Client: How does a small helical binder hold a surface crowded with aspartates and glutamates, broken up by exposed aromatic rings? That is the problem on this DUF4326 domain-containing protein from Salipiger marinus.

The target sequence is: MTPRRIQVTRARPWRAEHPEAVIVARPTKWGNPFDYRAAAELGYGDGRGAAVDAFAGWLRGEDWGIPQGQTRASMAAKRVVIRRSLHELRGRDLACWCPLDGPCHADVLLRIANEEDGMTEKANTELTLEEWTERFTAHMVKMAGFTHFDDGAAVEDYAREVAPASWHDPLNREDGPETCAESDMDYWGED

The starting 63-residue minibinder is: SREEILARFKKMLEEMPRAELGRTVRRLKRFLEASTNEGRRAMLEAMIALTEEELYRRAPKRR

Structure prediction before any mutation:
């Protein structure tokens, strides 16, 4: 069985034709909190597609915008509720108002809920935390060109302290430890 | 307004851990590279600048 997105309309009850479908539109917990109008004003192409992309990134841990009336904390809580509940959607058709020939956050939910446990970031790396920290540190020490900051702290110690946070973030893991180390160094204070 | 959107974005950045700020700026730069719309590019540049400012503010002190 291949679960699909279903478009519902006022014209007739969707439950009569799709009794097993789950509605994922607002105001259910599955609703996309990102406003397509605001996404368009932020420069993300057409607003609906951008709002769907924001939804997908947000579910993966990205915090690029806070919708009107939300806080960083309330958005994190919403994400936890959705992710903890994804098993409810596995194998189910998902109903929303969006046209079937256009973007919809239901497509994101379909993909995530029905993927195998390999949903971890397959894009970049299978490094353990120890392997990540070692490569991050080695690269940062190599690229720094000095061994100690002005306050006496060793660059190596700094690198080992900050490397784990990037490993814990799936979007950073996609980019790899060397990229994350260089990005951190790009913003070291100068003079 | 765009000013209000940027102000909310800036406040959000203040709550982000440094590692997340780093990936945010990298993603915004990728979006900028892919964009040809002048208004979108200007907004992305402003968001990048705010994110970089926050990263610098939190940086370890150097010489």
């Amino acid at each position: 069985m291949t679960p699909r997105r279903i478009q519902v309309t006022r014209a007739r009850p969707w439950r009569a034709e799709h009794p097993e479908a789950v509605i994922v539109a607002r105001p259910t917990k599955w609703g996309n909190p990102f406003d397509y109008r605001a996404a368009a004003e932020l420069g993300y192409g057409d607003g609906r597609g951008a709002a769907v992309d924001a939804f997908a990134g947000w579910l993966r841990g990205e915090d690029w915008g806070i919708p009107q009336g939300q806080t960083r904390a309330s958005m994190a809580a919403k994400r936890v509720v959705i992710r903890r509940s994804l098993h409810e959607l596995r194998g189910r058709d998902l109903a929303c108002w969006c046209p079937l020939d256009g973007p919809c956050h239901a497509d994101v939910l379909l993909r995530i809920a029905n993927e195998e446990d390999g949903m971890t970031e397959k894009a970049n790396t299978e490094l353990t935390l120890e392997e990540w920290t070692e490569r991050f540190t080695a690269h940062m020490v190599k690229m720094a060109g000095f061994t100690h900051f002005d306050d006496g702290a060793a660059v190596e110690d700094y690198a080992r302290e900050v490397a784990p946070a990037s490993w814990h973030d799936p979007l950073n893991r996609e980019d790899g430890p060397e990229t994350c180390a260089e990005s951190d160094m790009d913003y070291w204070g100068e003079d | 307004s765009r000013e209000e959107i940027l102000a909310r974005f800036k406040k959000m950045l203040e709550e982000m851990p440094r590692a997340e700020l780093g990936r945010t700026v990298r993603r915004l730069k990728r979006f900028l590279e892919a964009s040809t719309n002048e208004g979108r590019r200007a907004m992305l540049e402003a968001m990048i600048a705010l994110t970089e400012e926050e990263l610098y503010r939190r940086a370890p002190k150097r010489r």

Consultant: Acids invite positive partners and hydrogen bonds, while rings invite nonpolar cover. All structures and binding verdicts here are computed, with no experiment behind them. Each round changes the binder and is compared with the working design, the best so far.

Client: Round one is E20K. In helix 2, the binder's Glu20 sits near a like charge, the target's Asp63.

Consultant: It scores below the starting design, which stays. No reliable pose emerges, so the contacts cannot explain why relieving an apparent repulsion fails.

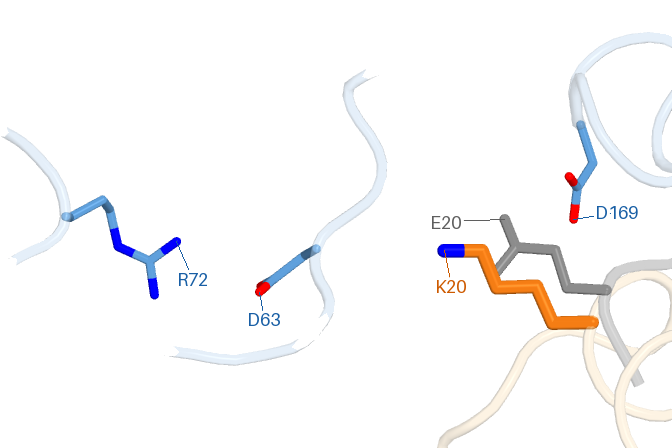
E20K near target Asp63, Arg72 and Asp169, with the old side chain gray, the new one orange and target residues blue. Only one of the repeated predictions is pictured each time, with dashes for its possible hydrogen bonds; the text goes by what most predictions agree on, which may be fewer bonds.

Client: What about Y56F? Tyr56, in helix 3, rests against the target's Tyr187.

Consultant: That is predicted to be beneficial and becomes the working design. Phe56 keeps the contact, and binder Phe31 now touches target Glu62. The hydroxyl has no evident partner, so a plain ring may pack just as well with less water to shed.

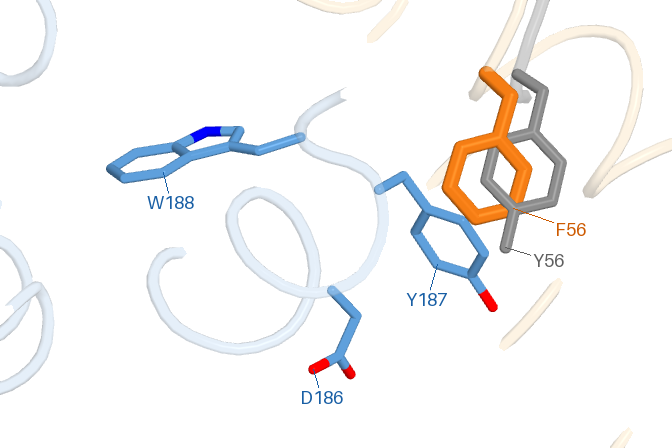
Y56F beside target Asp186, Tyr187 and Trp188.

Client: Next come V25I, L28V and F31Y in helix 2. The old residues touch target Tyr187, Trp64 and Glu62, respectively.

Consultant: This variant is expected to be a weaker binder and is dropped. Its placement is uncertain. Even conservative substitutions may spoil a close fit, though none is isolated here.

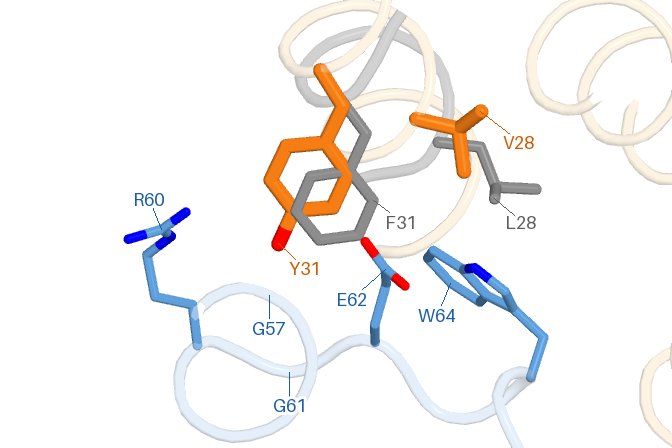
F31Y and L28V with target Gly57, Arg60, Gly61, Glu62 and Trp64.

Client: And V25I with F31R and N37L? Val25 and Phe31 have those same partners, and the loop residue Asn37 hydrogen-bonds to the backbone of target Tyr44.

Consultant: The set scores far below the working design, with no dependable pose. Leucine cannot make that side-chain hydrogen bond, but either companion could be responsible.

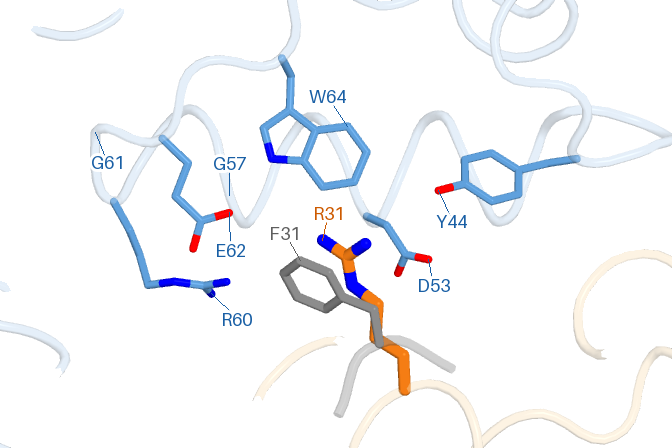
F31R amid target Tyr44, Asp53, Gly57, Arg60, Gly61, Glu62 and Trp64.

Client: Round five combines R18V, R26M and R30Q in helix 2. Arg18 forms a salt bridge with target Asp184, and the other two with Asp175. Arg26 also hydrogen-bonds to target Asn172 and Ser183.

Consultant: Together they are predicted to be strongly deleterious, and the complex is left ill-defined. Stripping positive charge from a helix facing acids is the likely cause.

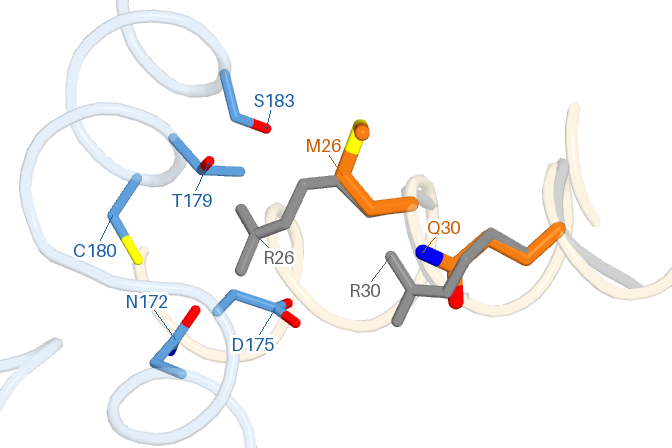
R26M and R30Q laid onto the earlier design's pose, near target Asn172, Asp175, Thr179, Cys180 and Ser183.

Client: What of E20M, R23F and R63Y? Glu20 now lies near target Asp169. Arg23 pairs with that acid and leans on target Leu171 and Asn172, while the tail's Arg63 touches target Asp150.

Consultant: A much weaker binder is expected, with no trustworthy placement. Neutral, more hydrophobic side chains probably suit these acidic neighbors poorly.

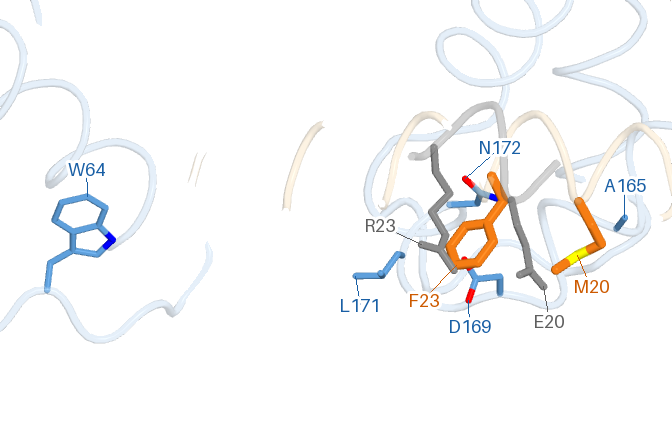
R23F and E20M with target Trp64, Ala165, Asp169, Leu171 and Asn172.

Client: Then R26Q, N37D and L55E? Arg26 engages target Asn172, Asp175 and Ser183, Asn37 bonds to target Tyr44, and Leu55 in helix 3 covers target Tyr187.

Consultant: This scores far below the working design and yields no convincing pose. Each substitution makes the binder more negative, plausibly a liability against so many carboxylates.

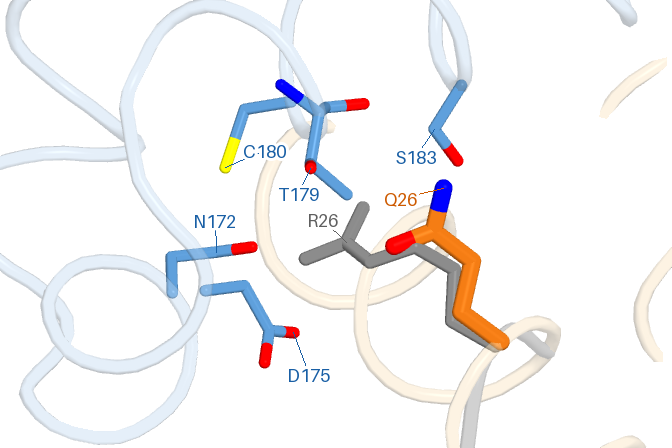
R26Q laid onto the earlier design's pose, beside target Asn172, Asp175, Thr179, Cys180 and Ser183.

Client: How does L55V fare alone, at that contact with target Tyr187?

Consultant: It is predicted to be strongly deleterious, and the binder finds no secure position. Valine is shorter and less favorable in helices. Since glutamate also appears here in a losing variant, the site probably wants leucine's nonpolar reach.

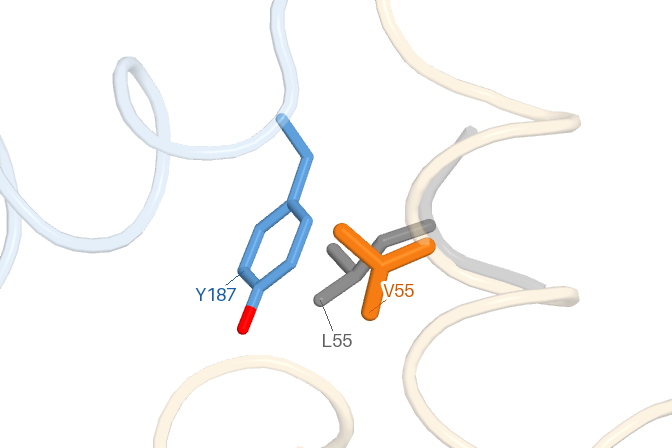
L55V next to target Tyr187.

Client: Round nine is R23W, G39T and R40W. Arg23 pairs with target Asp169. In helix 3, Gly39 grazes target Gly43, while Arg40 hydrogen-bonds to target Leu42, Gly43 and Tyr44 and forms a salt bridge with Glu62.

Consultant: The variant is expected to be a weaker binder, so the Y56F design stays. Without a clear pose, lost salt bridges and added bulk are both only suspects.

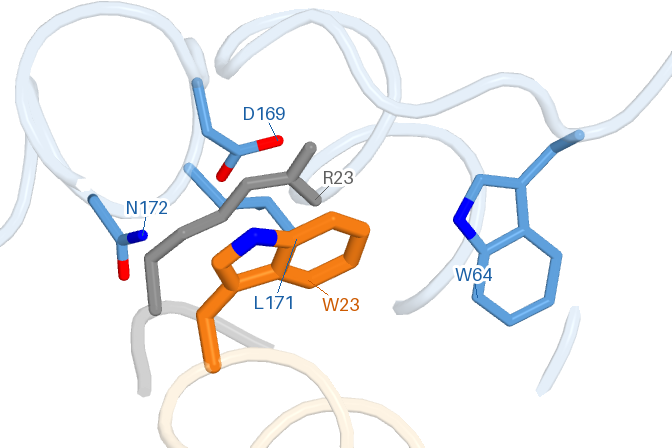
R23W among target Trp64, Asp169, Leu171 and Asn172.

Client: What about T24P, F31L and N37L? The old residues meet target Trp64, Glu62 and the Tyr44 backbone, respectively.

Consultant: They score far below the working design, and docking is unresolved. Proline lacks the backbone NH a helix needs and may distort helix 2, although its effect is not separated from the others.

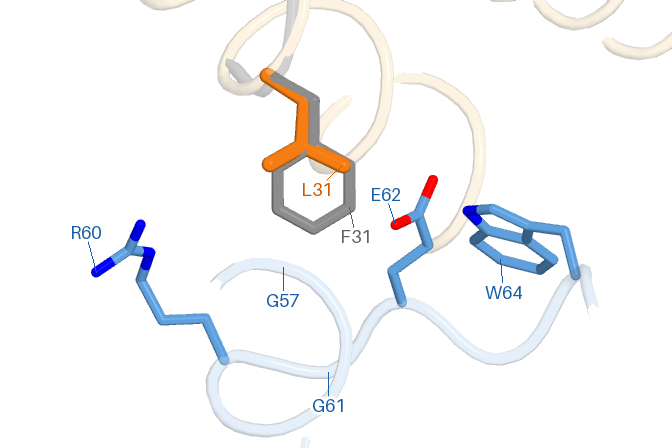
F31L laid onto the earlier design's pose, with target Gly57, Arg60, Gly61, Glu62 and Trp64.

Client: Next are G22L and A34E in helix 2, with S35A in the following loop. None of the old residues has a steady target contact.

Consultant: A much stronger binder is expected, and all three carry forward. Leu22 packs against target Ser183, Asp184 and Tyr187, Glu34 forms a salt bridge with target Arg60, and Ala35 makes no lasting contact. Leucine may fill a gap and steady the helix, while glutamate exploits a positive spot. The credit cannot be divided.

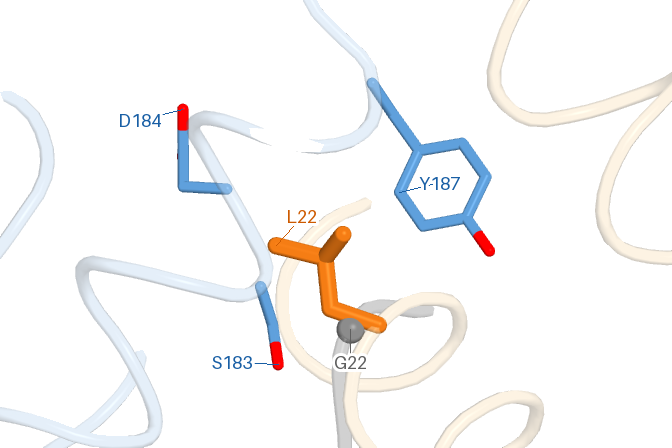
G22L against target Ser183, Asp184 and Tyr187.

Client: And R18T, R23N and R63N? Arg18 pairs with target Asp184 and bonds to its backbone and Tyr187's. Arg23 bridges target Asp63 and Asp169, while Arg63 touches target Met185, Trp188 and Gly189.

Consultant: The combination is predicted to be strongly deleterious and is discarded. The pose shifts: Thr18 only brushes target Asp184, Asn23 keeps just Leu171, and Asn63 moves to Phe149 and Asp150. Helix 1 also loses contacts with target Glu41 and Trp64. Short neutral side chains apparently cannot replace arginine's reach and charge.

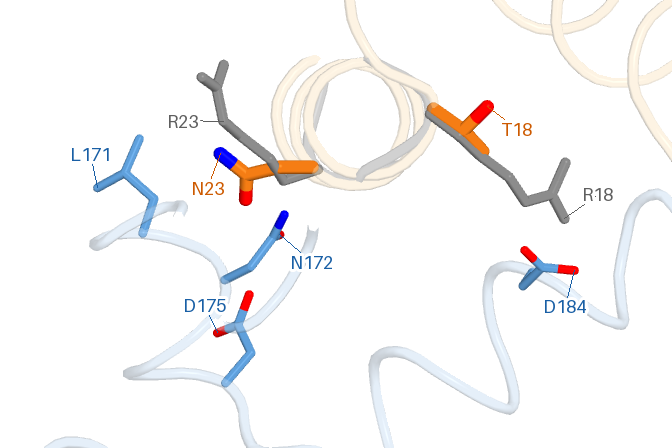
R23N and R18T with target Leu171, Asn172, Asp175 and Asp184, the old binder laid onto the new pose.

Client: What about R27Y? In helix 2, Arg27 forms salt bridges with target Glu174 and Asp175 and hydrogen-bonds to the backbones of Arg60 and Leu171.

Consultant: It is predicted to be neutral, so Arg27 stays. Tyrosine keeps the bond to target Leu171, hydrogen-bonds to Asp175 and lies against Arg60 and Gly61. Those contacts may offset the lost charge.

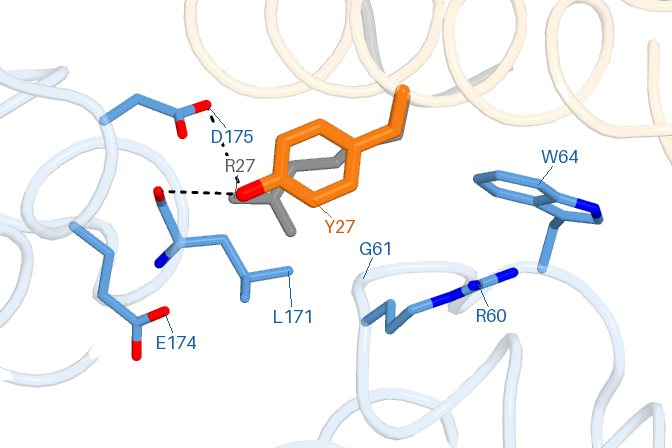
R27Y among target Arg60, Gly61, Trp64, Leu171, Glu174 and Asp175.

Client: Round fourteen brings K11A, F31S and N37A. Lys11 in helix 1 has no steady partner, Phe31 now touches target Gly57, Arg60, Glu62 and Trp64, and Asn37 just skims target Gly43.

Consultant: This scores above the working design and replaces it. Ser31 hydrogen-bonds to target Glu62. Ala37 nestles against target Ala50, its backbone bonding to Asp53, while Ala11 stays off the interface. Smaller residues may let this end settle closer, consistent with the larger ones in earlier losing sets, but no substitution is tested alone.

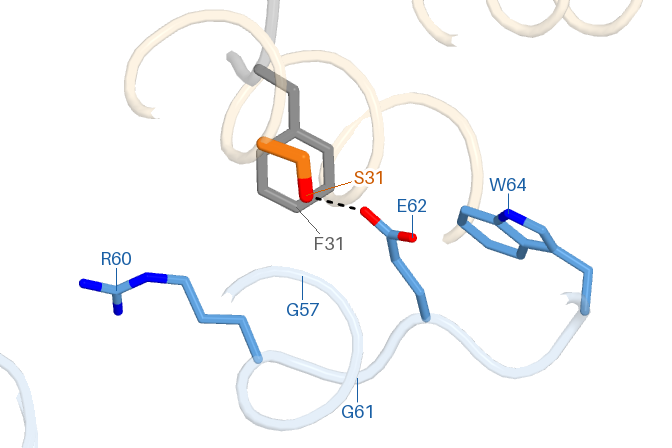
F31S with target Gly57, Arg60, Gly61, Glu62 and Trp64.

Client: And R40Y? Arg40 now hydrogen-bonds to target Tyr44, lies against it and Asp53, and pairs with Glu62.

Consultant: It scores about level with the working design and is not adopted. Tyr40 retains the packing and the backbone bond to target Tyr44, adds Ala54 and hydrogen-bonds to Glu62. A long side chain with a polar tip seems sufficient.

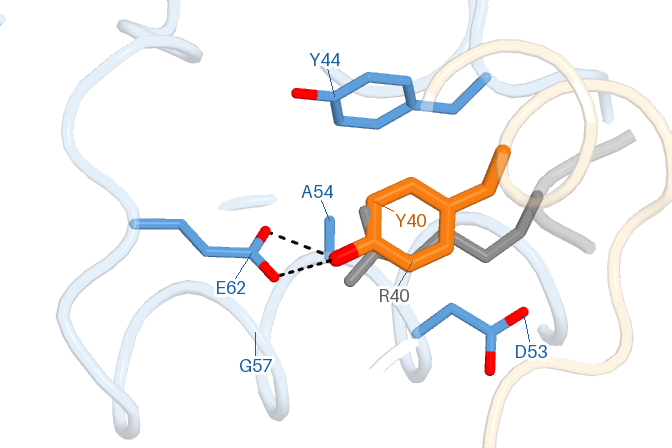
R40Y with target Tyr44, Asp53, Ala54, Gly57 and Glu62.

Client: Which design comes out best overall?

Consultant: The round fourteen design, carrying K11A, G22L, F31S, A34E, S35A, N37A and Y56F. It has a confidently modelled interface and is expected to be a much stronger binder than the start.

Its sequence is: SREEILARFKAMLEEMPRAELLRTVRRLKRSLEEATAEGRRAMLEAMIALTEEELFRRAPKRR

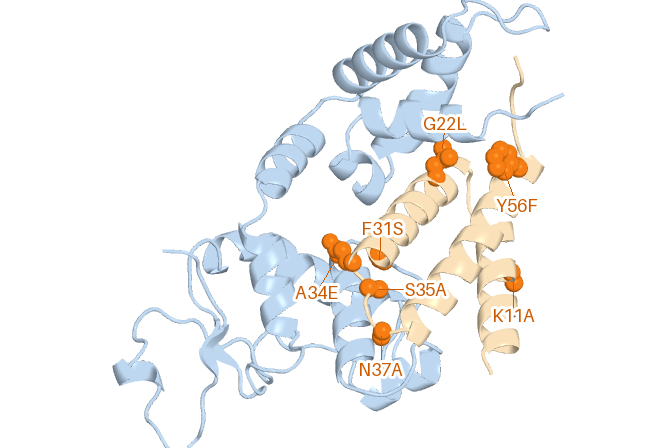
The final complex, target pale blue and binder pale orange, with side chains that differ from the start as orange spheres.

Client: So what does this target want?

Consultant: The predictions favor arginines at binder positions 18, 23 and 26, facing target Asp184, Asp169 and Asp175, though their removal is only tested in combinations. Positions 27 and 40 accept arginine or tyrosine, both long hydrogen-bond donors.

Around target Tyr187, they favor nonpolar cover from binder Leu22, Val25, Leu55 and Phe56, with single-substitution evidence for positions 55 and 56. Binder Phe9, Met12, Thr24, Leu28 and Met47 cover target Trp64. Near the end of helix 2, the favored arrangement is a small polar residue at 31, glutamate at 34 facing target Arg60 and Arg111, and alanine at 37.

They argue against shortening Leu55, putting lysine at 20, removing several arginines together and, more tentatively, placing proline in helix 2 or adding acids without a positive partner.